# Designing a minibinder for a DUF6933 protein

The target is a DUF6933 domain-containing protein from Flavobacteriaceae, or possibly one domain of it. Its binding site combines a helical face rich in aromatic side chains with neighboring polar helices and loops. Every structure and binding change described here is a computational prediction, not an experimental observation.

Target sequence: MIKTNIFTTRKLEKTTNEFISSEVSIENEFLGNWTATLFYVSNKKCWLIINKLTKYLVIIPNVKKSDLKNISTIFKKTLYFQLNNDGIKTDYTLVDKIIGEINLCETNNDGSTSGSLNNCLFQMDDWKKDYGTYDNMPFRDLNNKLNSSPNKMLNWKYPKEKMDEMIKAYAQHRI

Starting binder, 75 residues: MSLRERIEELLRIIKEFGKEVDEEDKSEVQNAVDLLENVLKKGEFSEEVVEVLRDEVEEIIALARKRKEARRRRR

Modelled complex:
Amino acid sequence: MIKTNIFTTRKLEKTTNEFISSEVSIENEFLGNWTATLFYVSNKKCWLIINKLTKYLVIIPNVKKSDLKNISTIFKKTLYFQLNNDGIKTDYTLVDKIIGEINLCETNNDGSTSGSLNNCLFQMDDWKKDYGTYDNMPFRDLNNKLNSSPNKMLNWKYPKEKMDEMIKAYAQHRI
Amino acid sequence: MSLRERIEELLRIIKEFGKEVDEEDKSEVQNAVDLLENVLKKGEFSEEVVEVLRDEVEEIIALARKRKEARRRRR
Repeated sequence: MIKTNIFTTRKLEKTTNEFISSEVSIENEFLGNWTATLFYVSNKKCWLIINKLTKYLVIIPNVKKSDLKNISTIFKKTLYFQLNNDGIKTDYTLVDKIIGEINLCETNNDGSTSGSLNNCLFQMDDWKKDYGTYDNMPFRDLNNKLNSSPNKMLNWKYPKEKMDEMIKAYAQHRI
Repeated sequence: MSLRERIEELLRIIKEFGKEVDEEDKSEVQNAVDLLENVLKKGEFSEEVVEVLRDEVEEIIALARKRKEARRRRR
């Protein structure tokens, strides 16, 4: 069974505690681990999720407590549409195979990843001022902008370029 | 209806909606059109894929209409 760990920041862990797994799964062979943090737009809980290997970001708007049972499906759907929006051609079945089931994990001590998420949250705060309300926020376009920013840890490549490389490699060599 | 016919219907729906959508939402509609056309070209369908695509098309339309009404009231 394919699994993908999503580690939570302390902010997110506090609101998802009953869904936190007792153990961290073996790291996903292809995309590795992700980290998620919490932010709010118009009092709605939203998740900002980063892939450690590629720095690729996924925003899940309006995550309700009732959604947590289906977080694997929600994450895979959101990732699928974000990849295609960002010009990374793929199909849902491929995303499903790469990611599998989400294993939500307690906070780890990855300061670099947490710092990257906090920088993105500063940008999100500025965008909230521009758009005003949750319904007006073009989350998918804003997510694209985050994935189209040069990243020092990627030798100034874009996260979407690195993710595209990984998706193409998987499609060519999957077993 | 077959799985292909259900996706073709979604494509017709979103294309027709694209004629009335505000400029601010046209790119999201066009991205959905492009995605649906690519899915039809590849020809690999499942009930889950159809459901995922249907939910997205419905969400795009609902949000665009909500935004259009909000913009209209500001005028």

The binder approaches mainly through its second and third helices. Each step mutates the best design so far and is compared with it.

## The aromatic face

According to the prediction, combining L35K, E56K and L63F makes the binder far worse at holding the target. The variant has no reliable placement. Originally, binder Leu35 rests against target Tyr80, Phe81 and Asn84, Glu56 pairs with target Arg140, and Leu63 meets target Asp135. Burying a lysine or facing arginine with another positive charge could each be costly.

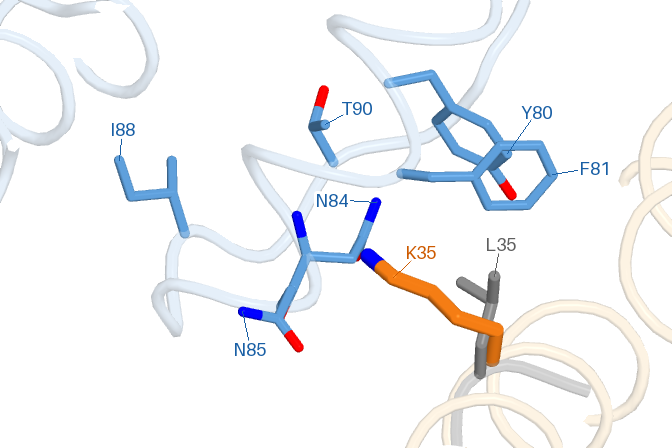
L35K overlaid on the earlier pose near target Tyr80, Phe81 and Asn84, with the old side chain gray, the new orange and target residues blue, as in all close-ups. Only one of the repeated predictions is pictured each time, with dashes for its possible hydrogen bonds; the description keeps to bonds found in a majority of the models.

Here's the takeaway for V52L: predicted binding improves greatly, and we carry the mutation forward. Binder Val52 lies against target Lys77, Tyr80, Phe81 and Tyr92, and leucine keeps the aromatic contacts. Its longer nonpolar side chain probably fills the space better, outweighing the lost salt bridges from binder Lys42 to target Asp91 and binder Asp55 to target Lys77.

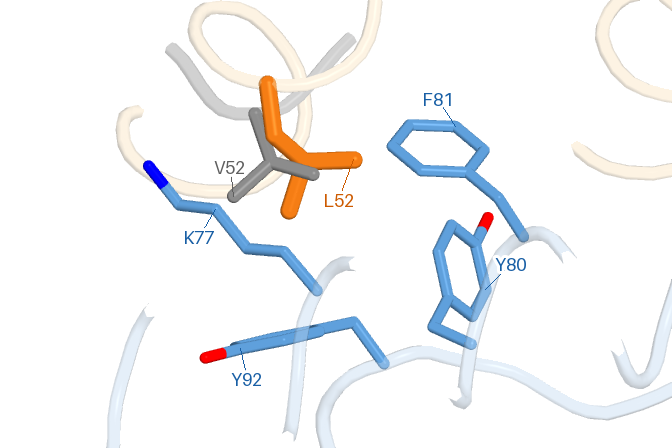
V52L among target Lys77, Tyr80, Phe81 and Tyr92.

## Around target Asp135

If we introduce L63E, the model gives looser binding. Binder Leu63 sits against target Asp135, which glutamate only grazes, perhaps because like charges repel. Binder Lys66 also loses its salt bridge to Asp135, and binder Arg67 its backbone hydrogen bonds.

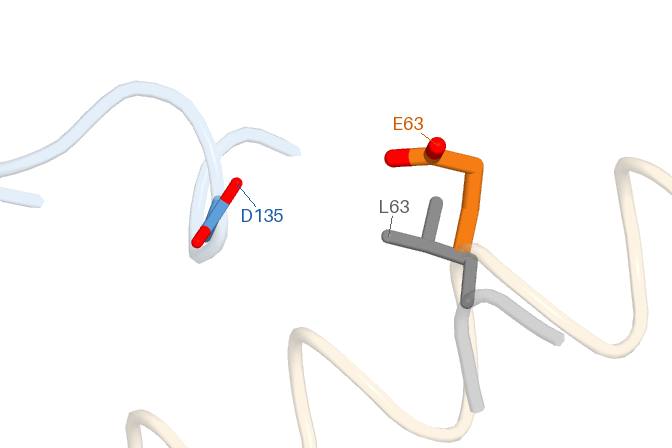
L63E beside target Asp135.

The K66A variant's predicted affinity decreases. Binder Lys66 both leans on target Asp135 and pairs with its charge, while short, neutral alanine makes no lasting contact. That lost pairing is the likely cost.

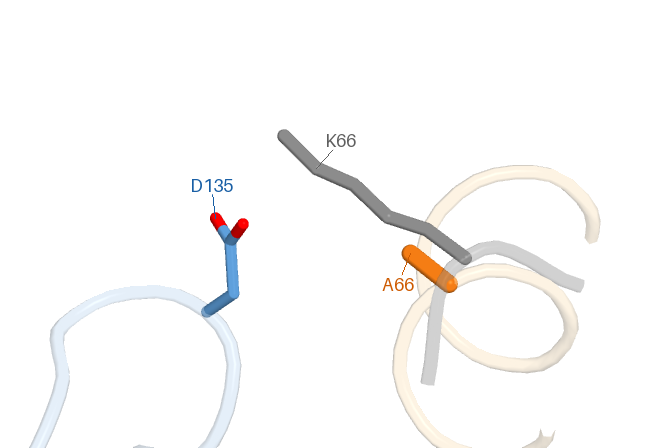
K66A beside target Asp135.

With R67H, the binder is expected to hold the target much less firmly. Binder Arg67 donates hydrogen bonds to the backbone of target Asp135 and Met137. Histidine may be too short to substitute, though the variant's placement is too uncertain to tell.

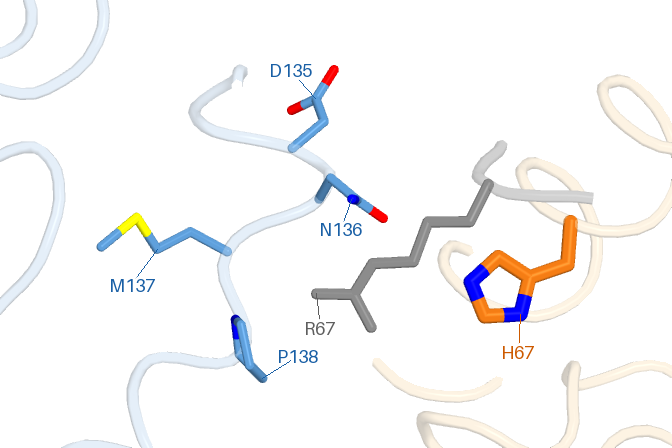
R67H overlaid on the earlier pose near target Asp135, Asn136, Met137 and Pro138.

## The aromatic face and its borders

The prediction has L53F, E56R and L63M together making the binder worse at holding the target. Binder Phe53 meets target Tyr80 and Phe81 more fully than leucine does, and Met63 preserves contact with target Asp135. Binder Arg56 still touches Phe81 but cannot pair with target Arg140, a plausible source of the loss.

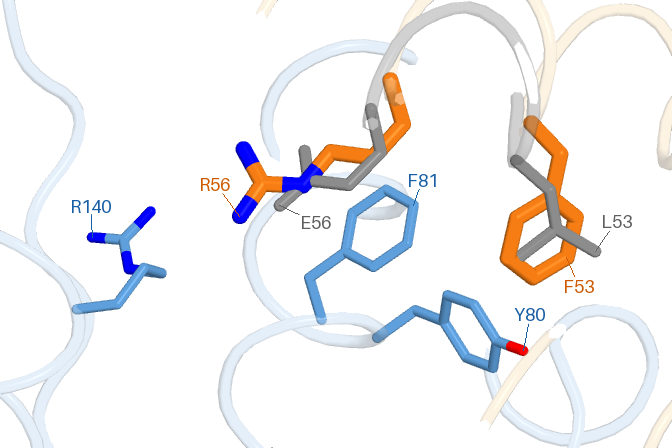
E56R and L53F near target Tyr80, Phe81 and Arg140.

For E44P with L63E, the takeaway is that computed binding deteriorates sharply. Proline removes a negative charge from the binder's loop near target Asp91, but makes no stable contact and may strain the backbone. Binder Glu63 leaves target Asp135, the Lys66 salt bridge breaks again, and binder Leu35 loses target Tyr80.

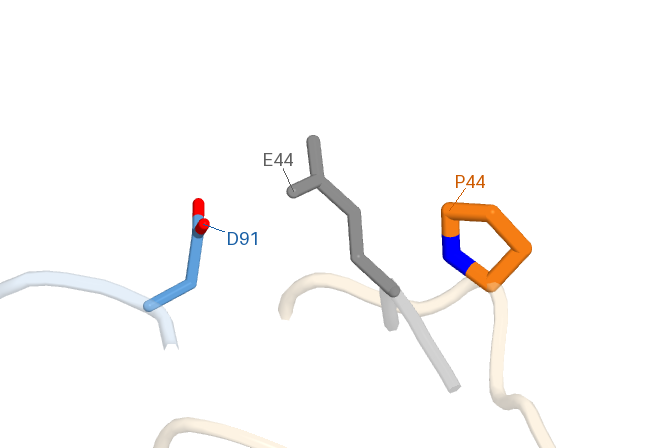
E44P near target Asp91.

If we introduce K42E and L52Y, we should expect much looser binding. The model cannot settle on a binding arrangement. Tyrosine may overcrowd the aromatic patch that binder Leu52 occupies, while replacing binder Lys42 puts a negative charge near target Asp91.

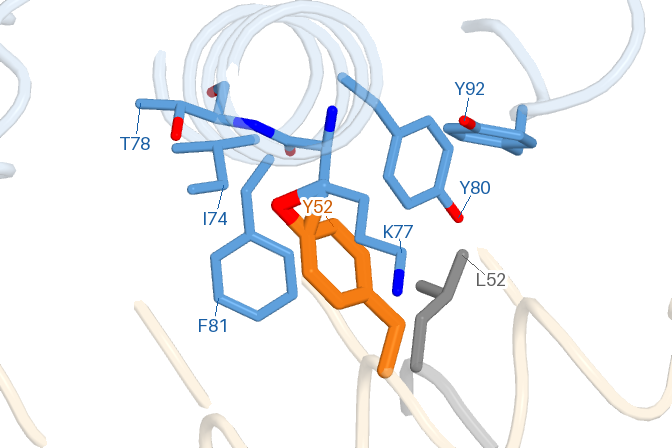
L52Y among target Lys77, Tyr80, Phe81 and Tyr92.

The E48F, L52F and R67E variant's predicted affinity falls steeply, again without a dependable placement. Binder Glu48 and Leu52 both touch target Tyr92, so two new rings could crowd that spot. Glutamate also cannot donate the hydrogen bonds that binder Arg67 makes.

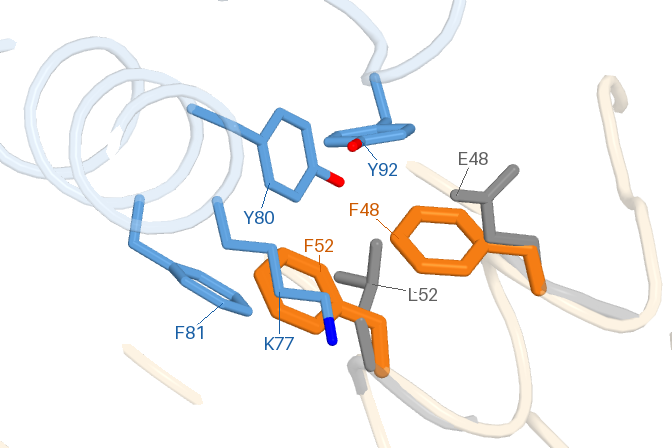
L52F and E48F overlaid on the earlier pose near target Tyr80, Phe81 and Tyr92.

With N38R, E59D and L63E, the modelled binder holds the target more firmly, and we keep all three. Binder Asn38 only brushes target Lys89, whereas arginine lies along it and hydrogen-bonds to target Asn84. Binder Lys42 regains target Asp91, and binder Glu28 meets target Arg140.

Neither Asp59 nor Glu63 of the binder makes lasting contact, and its Lys66 salt bridge and Arg67 backbone bonds disappear. Since L63E alone is unfavorable, Arg38's reach is a tempting explanation, but this step does not isolate it.

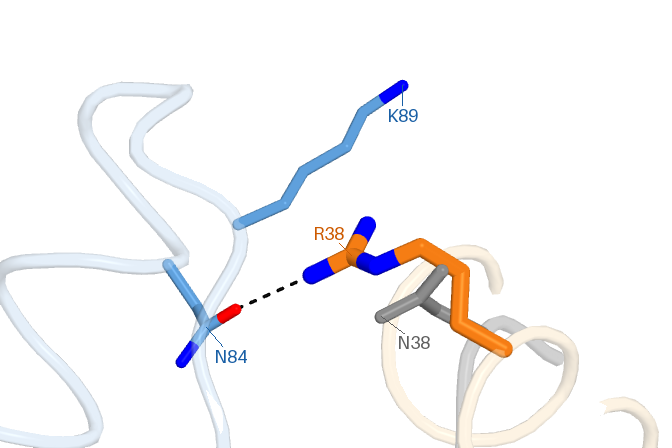
N38R beside target Asn84 and Lys89.

According to the model, E56I with R71K makes the binder much worse at holding the target. Binder Ile56 touches target Tyr80 and Phe81 but gives up the Arg140 salt bridge, while binder Leu52 and Leu53 lose Phe81. Binder position 71 only skims target Asn136 either way, so position 56 is the likelier cause.

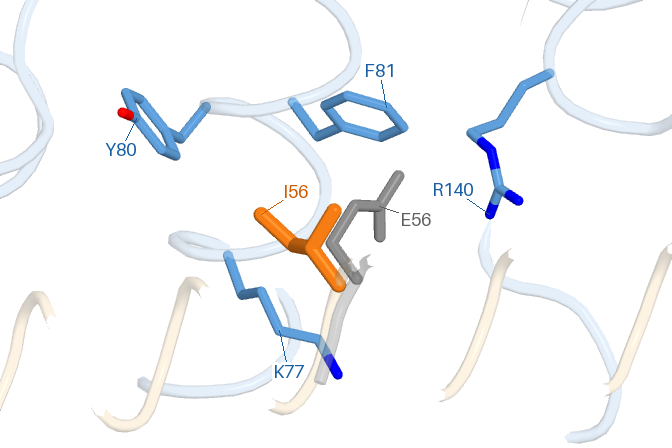
E56I near target Tyr80, Phe81 and Arg140.

Here's the takeaway for K42L, R67F and R71E: predicted binding deteriorates severely. No trustworthy arrangement emerges. Leucine cannot reproduce binder Lys42's salt bridge to target Asp91, and a rigid ring may fit poorly where binder Arg67 meets target Asn136 and Pro138. Peripheral binder position 71 also reverses charge, leaving the cause unresolved.

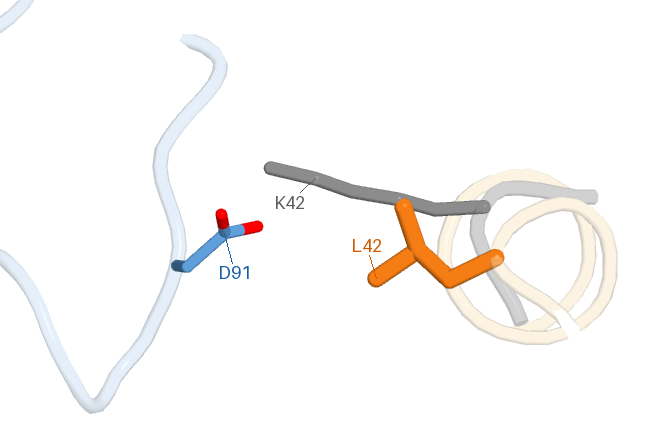
K42L overlaid on the earlier pose beside target Asp91.

## Along the binder's helices

If we introduce A62E, the model shows essentially steady binding, and we retain alanine. Neither side chain at binder position 62 makes lasting contact with the target, which probably explains the tolerance.

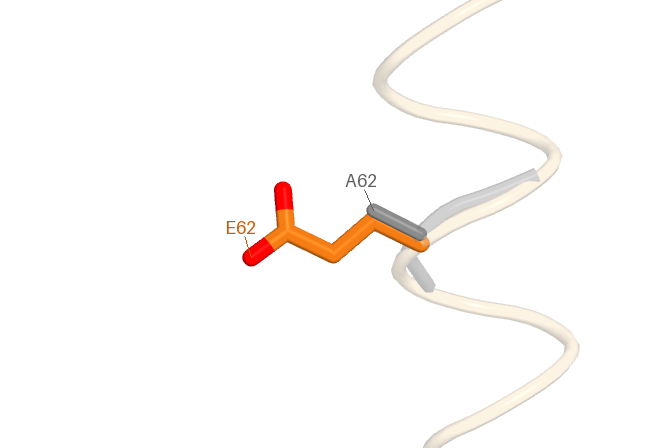
A62E, with no target residue close enough to draw.

The E56W variant's computed affinity decreases greatly. Binder Trp56 keeps contact with target Phe81 but loses the salt bridge to target Arg140. Binder Glu28 and Asp59 pair with Arg140 instead, without rescuing the design. This single mutation suggests that glutamate's charge and modest size suit position 56 better than added bulk.

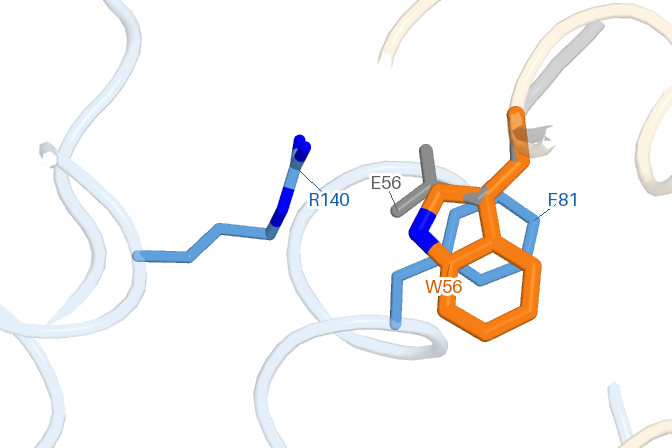
E56W beside target Phe81 and Arg140.

With R38E, A70R and R74Y, the binder is predicted to hold the target far less firmly. Binder position 70 trades contact with target Asn136 for a salt bridge to Asp135. Meanwhile, binder Glu38 loses target Asn84 and Lys89, and Tyr74 loses arginine's hydrogen bonds to the backbone of target Asp130 and Tyr131. The new pairing apparently cannot compensate.

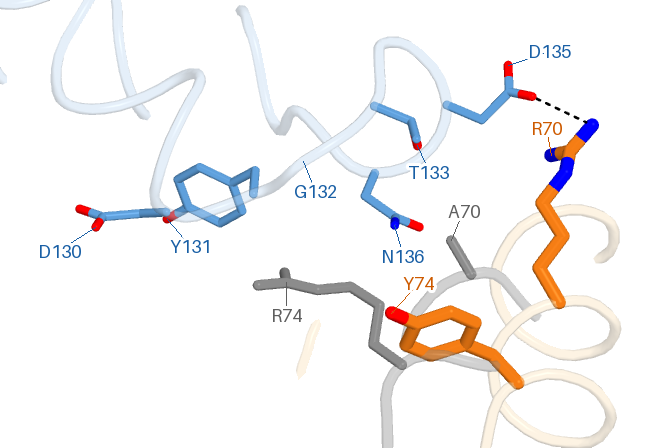
A70R and R74Y near target Asp130, Tyr131, Asp135 and Asn136.

The prediction says K42I with R74K makes the binder far worse at holding the target. Binder Ile42 abandons the salt bridge to target Asp91. Binder Lys74 stays positive but only grazes target Tyr131 and Asn136, suggesting that charge cannot replace arginine's branched hydrogen-bonding tip. Either loss could matter.

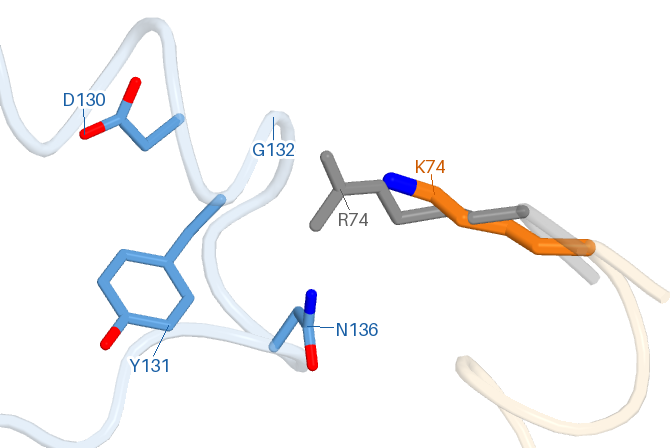
R74K near target Asp130, Tyr131 and Asn136.

For A32M with A70V, the takeaway is that predicted binding improves, and both mutations stay. Binder Met32 reaches target Phe81, where alanine makes no stable contact, and Val70 keeps contact with target Asn136 using a larger side chain. Either may improve packing, even though binder Asp25 now sits near the like-charged target Asp141.

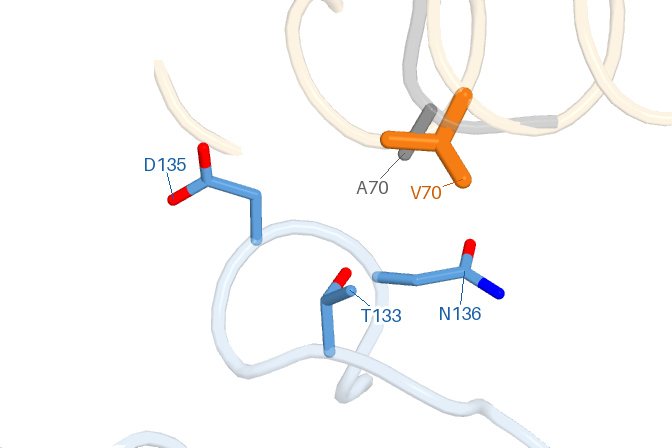
A70V near target Thr133, Asp135 and Asn136.

## What this target asks of a binder

The best design overall carries A32M, N38R, V52L, E59D, L63E and A70V. It is predicted to bind far better than the start, with a confidently modelled interface.

Final sequence: MSLRERIEELLRIIKEFGKEVDEEDKSEVQNMVDLLERVLKKGEFSEEVVELLRDEVEDIIAEARKRKEVRRRRR

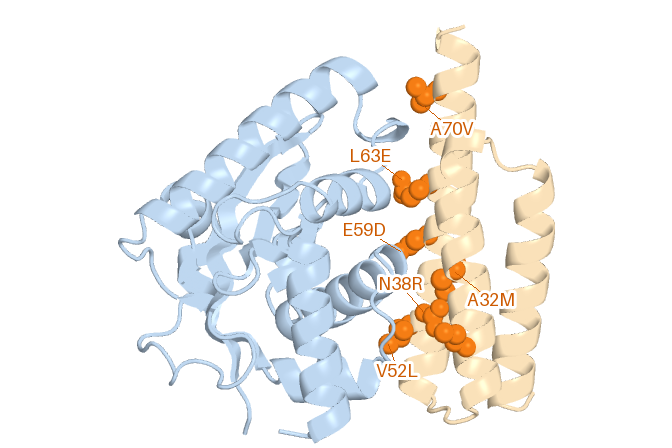
The final complex, with the target pale blue, the binder pale orange and side chains that differ from the start as orange spheres.

The predictions favor flexible, nonpolar side chains over target Tyr80, Phe81 and Tyr92. Binder Leu52 has the clearest support, with Met32, Leu35 and Leu53 completing the patch.

Around it, they favor specific polar partners. Binder Glu56 pairs with target Arg140, Lys42 with target Asp91, and Asn31 and Arg38 hydrogen-bond to target Asn85 and Asn84, respectively. Farther along, binder Lys66, Arg67 and Val70 cover target Asp135, Asn136 and Pro138, while Arg74 bonds to the backbone of target Asp130 and Tyr131.

The predictions argue against replacing binder Glu56 or Arg67, shortening Lys66, or introducing Glu63 alone. More tentatively, because these changes come in combinations, they disfavor aromatic rings at binder position 52, a charge at 35, and the loss of Arg38, Lys42 or Arg74.